The target was the mRNA interferase MazF from Halobacteria.

Target sequence: MGEDTDVRRGDVVIVRLDPAEGHEMNKTRPAVVVQNDIGNRNSSTTIVAPVTGTYREYPFEVLVEADGSPLEKDSSVRLDQIRTVPVPERIHSVVGSLDGPIMAEVDEALKLSLGLD

Starting minibinder sequence: QEKLKEKISDENASPETRQKYFKLFLESEEGKAMYNEMVEQYKKVREAGIKLDRETAKELFQISKEKFKKDGVSSQITLLLFRRVNRLFRKLQ

Predicted starting complex, target first:
């Protein structure tokens, strides 16, 4: 038996976030998959944290430097902007994955953002 | 420098303002000491031949969080320090 999952936790994907409401991030942009892989294998939806080019040293954001990552420029992962998205309709491609130490930062920032610290 | 720590953790302050205060905190005696202590923890892991993977990085964060909590340092400040140290050692691999 093989695996059918298109995305895995830690993947950097290109996702279409339009339409969006209010202050939600929009456009087609990179994002990081943060849903666990049981969910990724067993659902047509996943949960993503969008990426922006504006970096702030803010606890709910994680800097991902272009050097050593799938991203073309230094970028910020917004753990305060997570979205559930349907994979077939919104995920265009997987462009790589984040390394373990960066995902540790993502894990802790996500916990703080969701009040799970 | 209790006021700096409070300003860094203030959710009502702009991200830019919090970043400014965090930079000032890092230049303080307390901030330097905390940063250096984390750096020493990372050095010990490398000297032991332990790979800095996700789980090891999270353990190092938890150790620092518990230690600095006793000194009145929030998890937010500890996470910001952790990122800087984590980035230093990530580039050395």
């Amino acid at each position: 038996m093989g695996e059918d999952t298109d995305v895995r936790r830690g993947d950097v994907v290109i996702v279409r976030l339009d339409p969006a409401e209010g202050h939600e991030m929009n456009k087609t942009r990179p994002a990081v998959v943060v849903q666990n892989d049981i969910g990724n294998r067993n659902s047509s939806t996943t949960i993503v944290a969008p990426v922006t080019g504006t970096y702030r040293e803010y606890p709910f954001e994680v800097l991902v430097e272009a050097d050593g990552s799938p991203l073309e420029k230094d970028s910020s992962v917004r753990l305060d902007q997570i979205r559930t998205v349907p994979v077939p309709e919104r995920i265009h491609s997987v462009v790589g994955s984040l390394d373990g130490p960066i995902m540790a930062e993502v894990d802790e920032a996500l916990k703080l953002s969701l009040g799970l610290d | 420098q209790e006021k700096l720590k409070e300003k860094i953790s203030d959710e009502n302050a702009s991200p830019e303002t919090r970043q400014k205060y965090f930079k000032l905190f890092l230049e303080s005696e307390e901030g330097k000491a905390m940063y250096n202590e984390m750096v020493e923890q990372y050095k010990k892991v490398r000297e032991a031949g332990i790979k800095l993977d996700r789980e090891t990085a999270k353990e190092l964060f938890q150790i620092s969080k518990e230690k600095f909590k006793k000194d009145g340092v929030s998890s937010q400040i500890t996470l910001l320090l952790f990122r800087r140290v984590n980035r230093l050692f990530r580039k050395l691999q």

All structures and binding outcomes described here were computational predictions, and none was measured experimentally.

## Design 1: F82L

The first mutation, F82L in helix 5 of the binder, had a negative predicted effect. F82 had rested against target E105, and with leucine in its place the binder could not be positioned reliably on the target. The broad aromatic ring may have provided support that the smaller leucine could not. The starting design remained the running best.

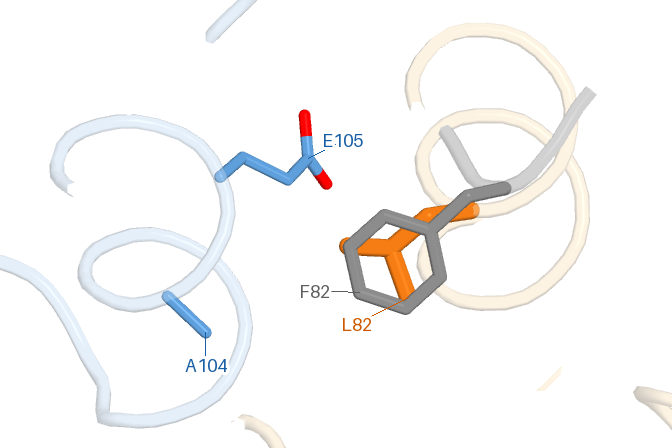
Binder mutation F82L near target A104 and E105, with the old side chain in gray, the new one in orange and target residues in blue. Here and below, any dashes link polar atoms that lie close in one sampled model; the text counts only contacts that most of the models share.

## Design 2: F22H and R90N

Combining F22H in binder helix 2 with R90N in helix 5 left predicted binding about the same. F22 had lain against target E57, whereas H22 met target P59. R90 had formed a salt bridge with target D99 and a hydrogen bond to the target backbone at G68, while the shorter N90 only grazed target D99 and I102. A new salt bridge between binder R83 and target E105 may have offset these losses. Neither mutation was kept.

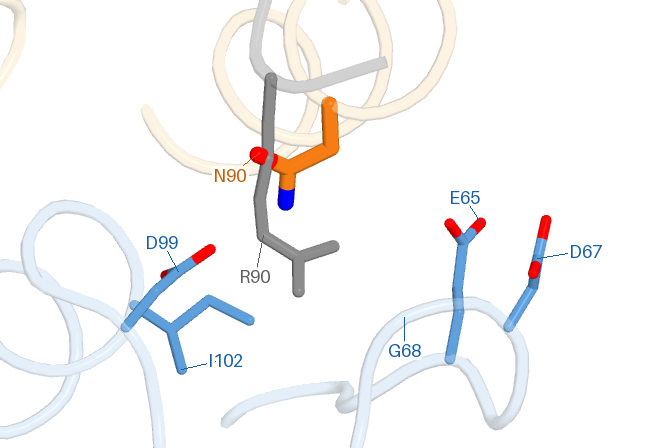
Binder mutation R90N with target E65, D67, G68, D99 and I102.

## Design 3: F82L and R84K

F82L was next paired with R84K, also in helix 5, and together they were expected to hurt binding. In the running best, F82 touched target E105 and R84 formed a salt bridge with target E57. Although lysine preserved the positive charge, no dependable arrangement of the complex emerged. F82L alone had done the same, so the influence of R84K could not be judged, and the pair was dropped.

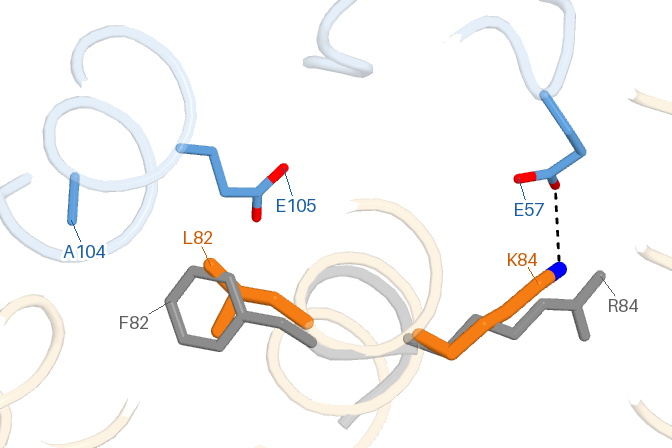
Binder mutations F82L and R84K with target E57, A104 and E105.

## Design 4: F61Y

The predicted effect of F61Y, in binder helix 4, was large and positive. Tyrosine sat against target E108 just as phenylalanine had. Elsewhere, binder L52 gained contact with target P101, while binder R87 lost its hydrogen bond to the target L63 backbone and its contact with target I102.

A ring bearing a hydroxyl plausibly suited the charged glutamate better than a wholly nonpolar one. No new hydrogen bond appeared, however, and the contacts did not fully explain the size of the gain. F61Y was carried forward in the new running best.

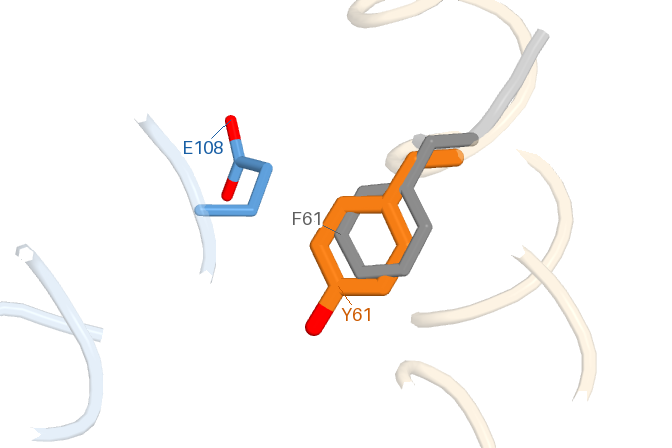
Binder mutation F61Y beside target E108.

## Design 5: R54K

R54K, a conservative exchange in helix 4, was expected to hurt. Like arginine, lysine formed a salt bridge with target D107, touched target G100 and A104, and lay near the positive charge of target R9. It also reached target M103, while binder L52 lost contact with target P101. Such similar contacts offered no clear explanation, and R54 was retained.

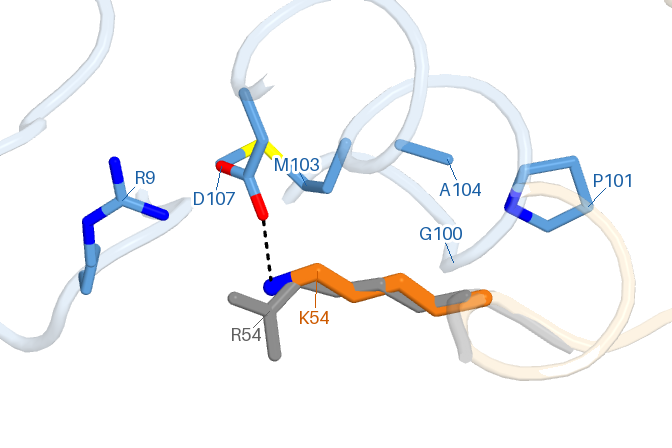
Binder mutation R54K among target R9, G100, M103, A104 and D107.

## Design 6: R18Q and E29P

R18Q in helix 2 and E29P in helix 3 together had a positive predicted effect. R18 had leaned on target Y58 and hydrogen-bonded to it, whereas Q18 only brushed target P59. Binder position 29 had no lasting contact with the target before or after the change. Binder R87 did recover its hydrogen bond to the target L63 backbone.

The benefit may have been indirect, since proline restricts the backbone and can alter how a helix sits, but neither mutation was tested alone. Both joined F61Y in the running best.

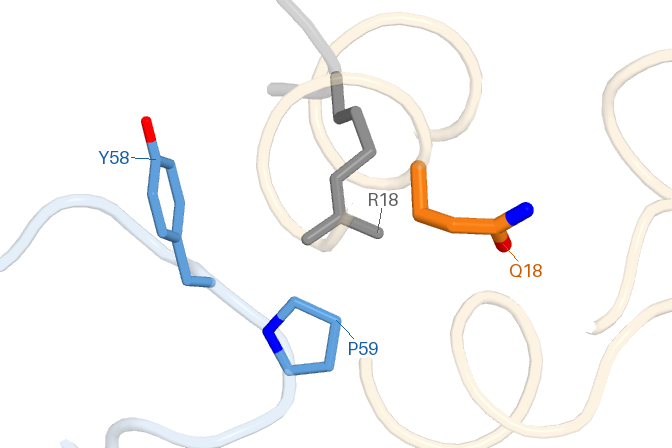
Binder mutation R18Q near target Y58 and P59.

## Design 7: R84T and N86T

Two helix 5 mutations, R84T and N86T, were expected to hurt binding severely. R84 had paired with target E57, and N86 had hydrogen-bonded to target E105 and the backbone of target P101. With both replaced, the binder's placement became uncertain. Threonine has less reach than either residue and its branching suits helices poorly, so lost polar contacts or a disturbed helix could have been responsible. The effects were not separable, and both mutations were discarded.

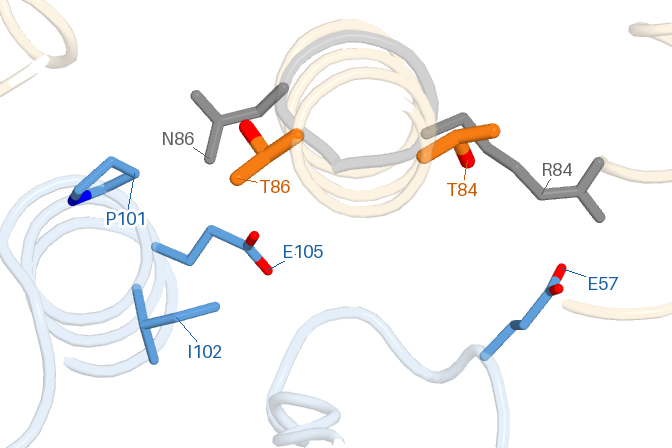
Binder mutations R84T and N86T with target E57, P101, I102 and E105.

## Design 8: L80N

For L80N in helix 5, the predicted effect was strongly negative. Leucine had nestled against target E57 and P59, and asparagine exchanged this packing for a hydrogen bond to the E57 backbone. Farther away, binder L52 left target P101, and binder R87 lost its polar links to target L63 and E105. The site probably needed a nonpolar surface against the proline ring, for which a hydrogen bond was a poor substitute. L80 stayed.

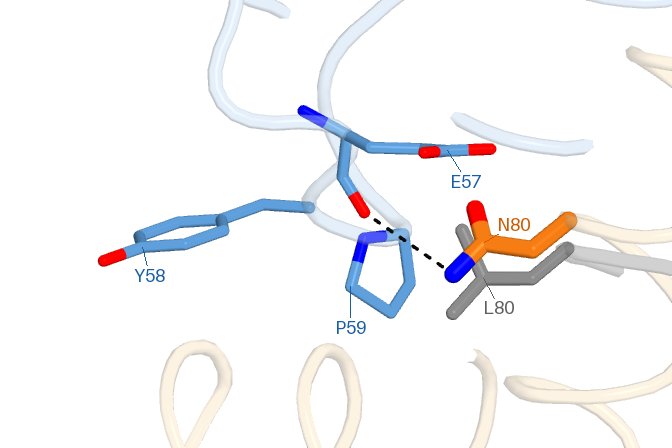
Binder mutation L80N beside target E57, Y58 and P59.

## Design 9: R54H

Introducing R54H into helix 4 had a large negative predicted effect. Histidine still touched target G100, M103 and A104, but made a hydrogen bond to target D107 in place of the salt bridge. Along the same binder helix, K58 lost its packing against D107 and Q62 lost a hydrogen bond to target E108. The rigid ring may have fitted awkwardly between the binder and target helices. The running best was unchanged.

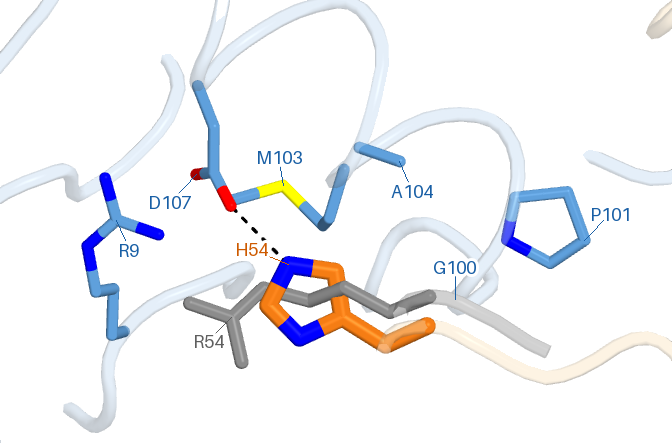
Binder mutation R54H among target R9, G100, M103, A104 and D107.

## Design 10: L52E

L52E, in the binder loop preceding helix 4, was expected to hurt considerably. Leucine had covered target P101, which glutamate scarcely reached. Binder A57 now met that proline, while binder R90 lost its packing against target D99 and P101. Placing a charge at a small hydrophobic contact was the likely cost, and the mutation was rejected.

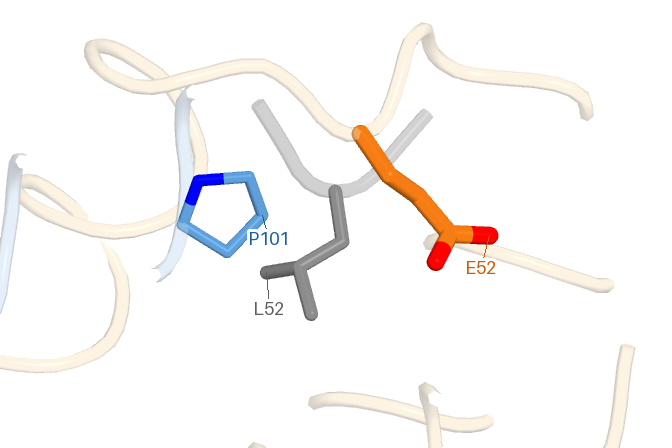
Binder mutation L52E near target P101.

## Design 11: R54M and R87S

The joint predicted effect of R54M in helix 4 and R87S in helix 5 was strongly negative. Methionine preserved the packing against target G100, M103 and A104 but could not form the salt bridge with D107. Serine gave up the contacts of R87 with target L63, I102 and E105, including a salt bridge, and only skimmed target E65. Either change could have accounted for the outcome, and neither was carried forward.

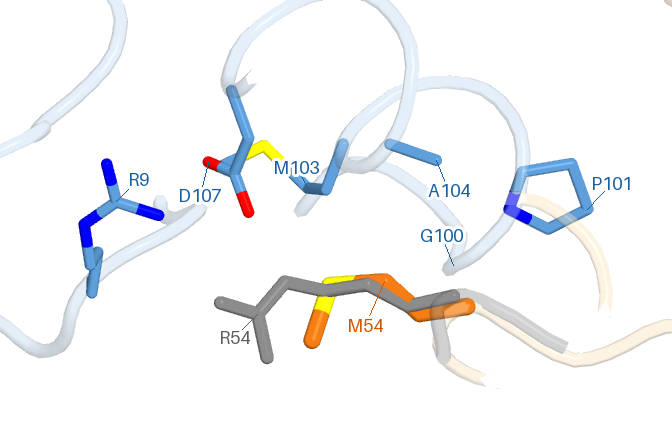
Binder mutation R54M among target R9, G100, M103, A104 and D107.

## Design 12: R84H and N86R

R84H and N86R, both in helix 5, were expected to hurt. H84 made a hydrogen bond to target E57 where R84 had made a salt bridge. R86 lost the asparagine's hydrogen bond to the target P101 backbone, instead bonding to the target L63 backbone and forming a salt bridge with target E105. Binder R87 lost those same interactions and paired with target E65. The new arginine thus seemed largely to take over its neighbor's role, although the cost could not be assigned to either mutation. Both were set aside.

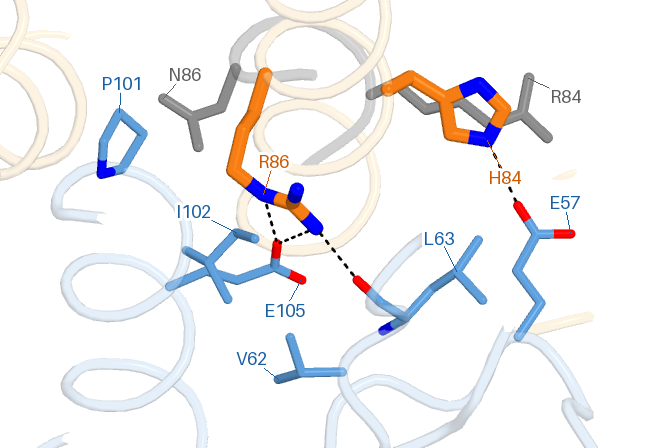
Binder mutations R84H and N86R with target E57, L63, P101, I102 and E105.

## Design 13: R83Q

R83Q in helix 5 was expected to help. Arginine had hydrogen-bonded to the target backbone at Y58, P59 and E61, while glutamine kept the bond to E61 and the packing against target E105. Nearby, the salt bridge to E105 passed from binder R87 to binder R90. R87 also lost its bond to the target L63 backbone but settled against target E65, and binder Q18 closed in on target P59.

A shorter, neutral side chain may have fitted more easily in this arginine-rich stretch while still reaching the target backbone. R83Q became part of the running best.

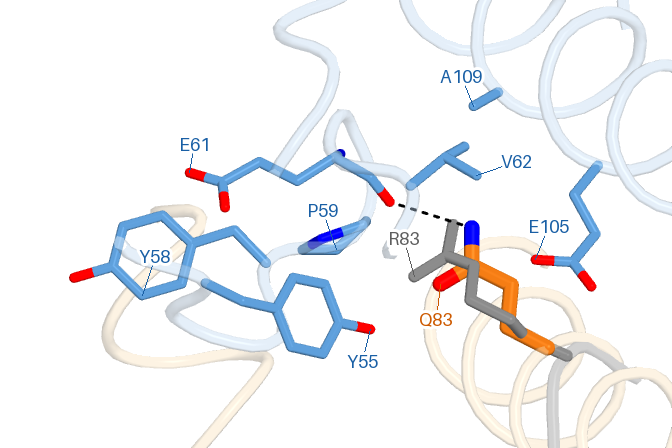
Binder mutation R83Q with target Y58, P59, E61 and E105.

## Design 14: E16G

E16G in helix 2 was predicted to be roughly neutral. Glutamate had rested on target Y58, which glycine hardly touched, and binder Q18 lost its packing against target P59. These contacts apparently contributed little. The running best retained E16.

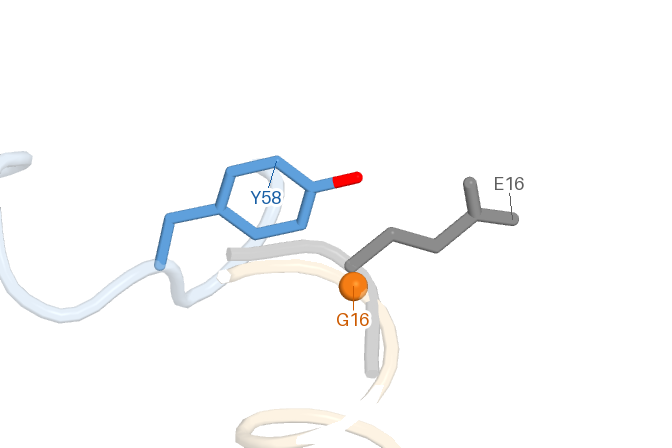
Binder mutation E16G beside target Y58.

## Design 15: R54E

Reversing a charge in helix 4 with R54E had a negative predicted effect. Packing against target G100, M103 and A104 persisted, and the like-charge pairing with target R9 disappeared, but the salt bridge with target D107 gave way to adjacent negative charges. That repulsion may have outweighed both the relief near R9 and a new hydrogen bond from binder K65 to the target D117 backbone. The mutation was not kept.

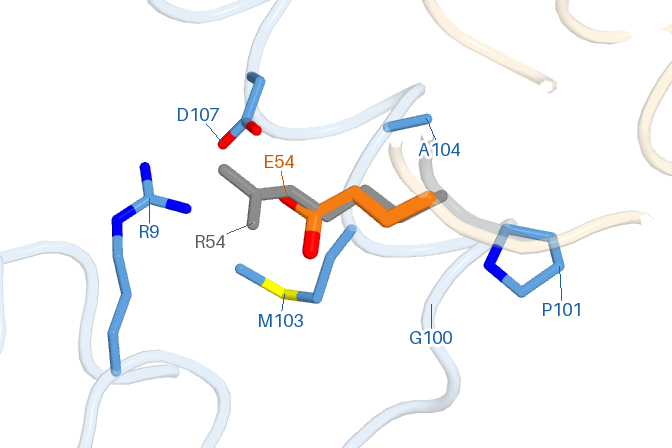
Binder mutation R54E among target R9, G100, M103, A104 and D107.

## Design 16: R54N

With R54N, predicted binding was essentially unchanged. Asparagine touched target G100 and A104, no longer reached target M103, and hydrogen-bonded to target D107 without placing a positive charge near target R9. The salt bridge therefore appeared dispensable. Histidine had also bonded to D107 in an earlier design yet fared far worse, suggesting that side-chain shape mattered too. R54 remained in the running best.

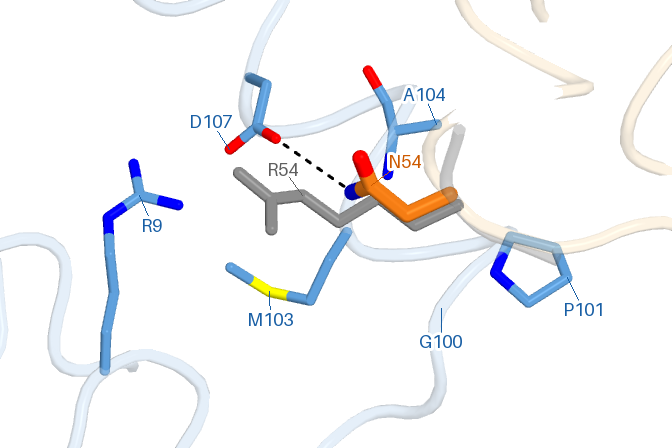
Binder mutation R54N among target R9, G100, M103, A104 and D107.

## Design 17: R54K

R54K was tried again, now alongside R18Q, E29P, F61Y and R83Q, and its predicted effect was negative. Lysine reproduced the arginine's packing against target G100, M103 and A104, its salt bridge with D107 and its proximity to R9. The contacts did not explain the difference, and the mutation was dropped.

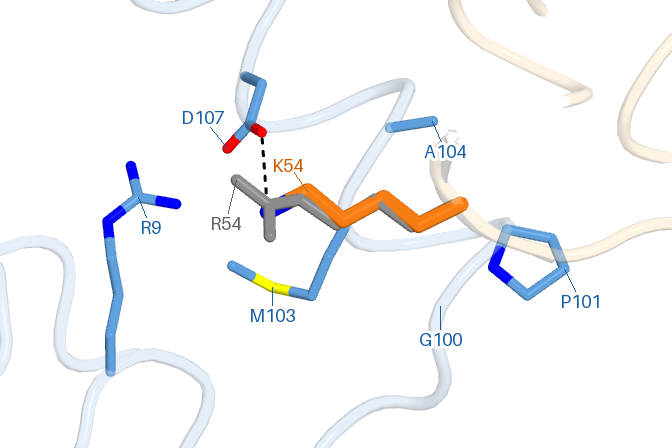
Binder mutation R54K with target R9, G100, P101, M103, A104 and D107.

## Design 18: N86L

N86L in helix 5 was expected to hurt greatly. Leucine still lay against target E105 but could not make the asparagine's hydrogen bonds to that residue or to the target P101 backbone. Binder R87 and R90 also lost packing against target E65 and P101, respectively. Because leucine and asparagine are similar in shape, the result pointed to the polar amide as the important feature. N86 was retained.

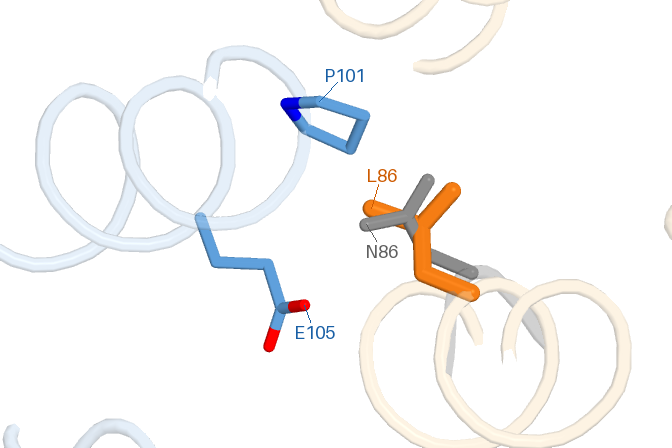
Binder mutation N86L near target P101 and E105.

## What the predictions favored

The best design overall was design 13, which carried R18Q, E29P, F61Y and R83Q and was predicted to bind far better than the starting design, with a confidently modelled interface.

Final sequence: QEKLKEKISDENASPETQQKYFKLFLESPEGKAMYNEMVEQYKKVREAGIKLDRETAKELYQISKEKFKKDGVSSQITLLLFQRVNRLFRKLQ

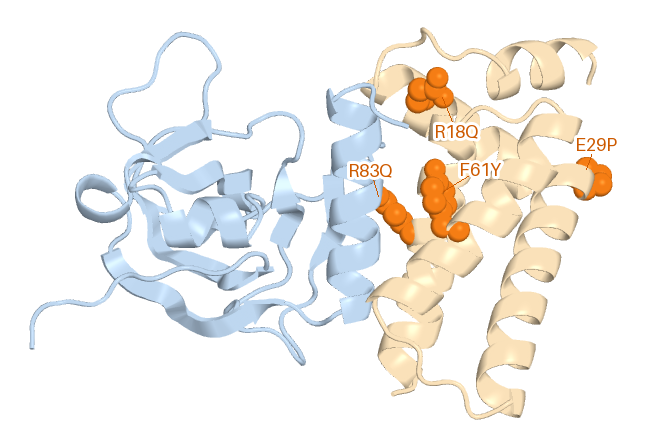
The final complex, with the target in pale blue, the binder in pale orange and the side chains changed from the start as orange spheres.

The predictions favored an interface carried mainly by binder helices 4 and 5. They preferred tyrosine at binder position 61 against target E108, phenylalanine over leucine at 82 against target A104 and E105, and nonpolar leucines at 52 and 80 against target P101 and P59, respectively. Neutral amides suited binder positions 83 and 86, where they bonded to the target backbone. Binder K58, R84, R90 and K91 complemented the target's acidic residues, although their individual contributions were not isolated. At binder position 54, facing target D107, arginine and asparagine performed comparably, while helix 2 appeared more tolerant of change.

The predictions argued against a charge at binder position 52, a polar replacement at 80, removal of the ring at 82, a hydrophobic residue at 86, joint replacement of R84 and N86, and lysine, histidine or glutamate at 54.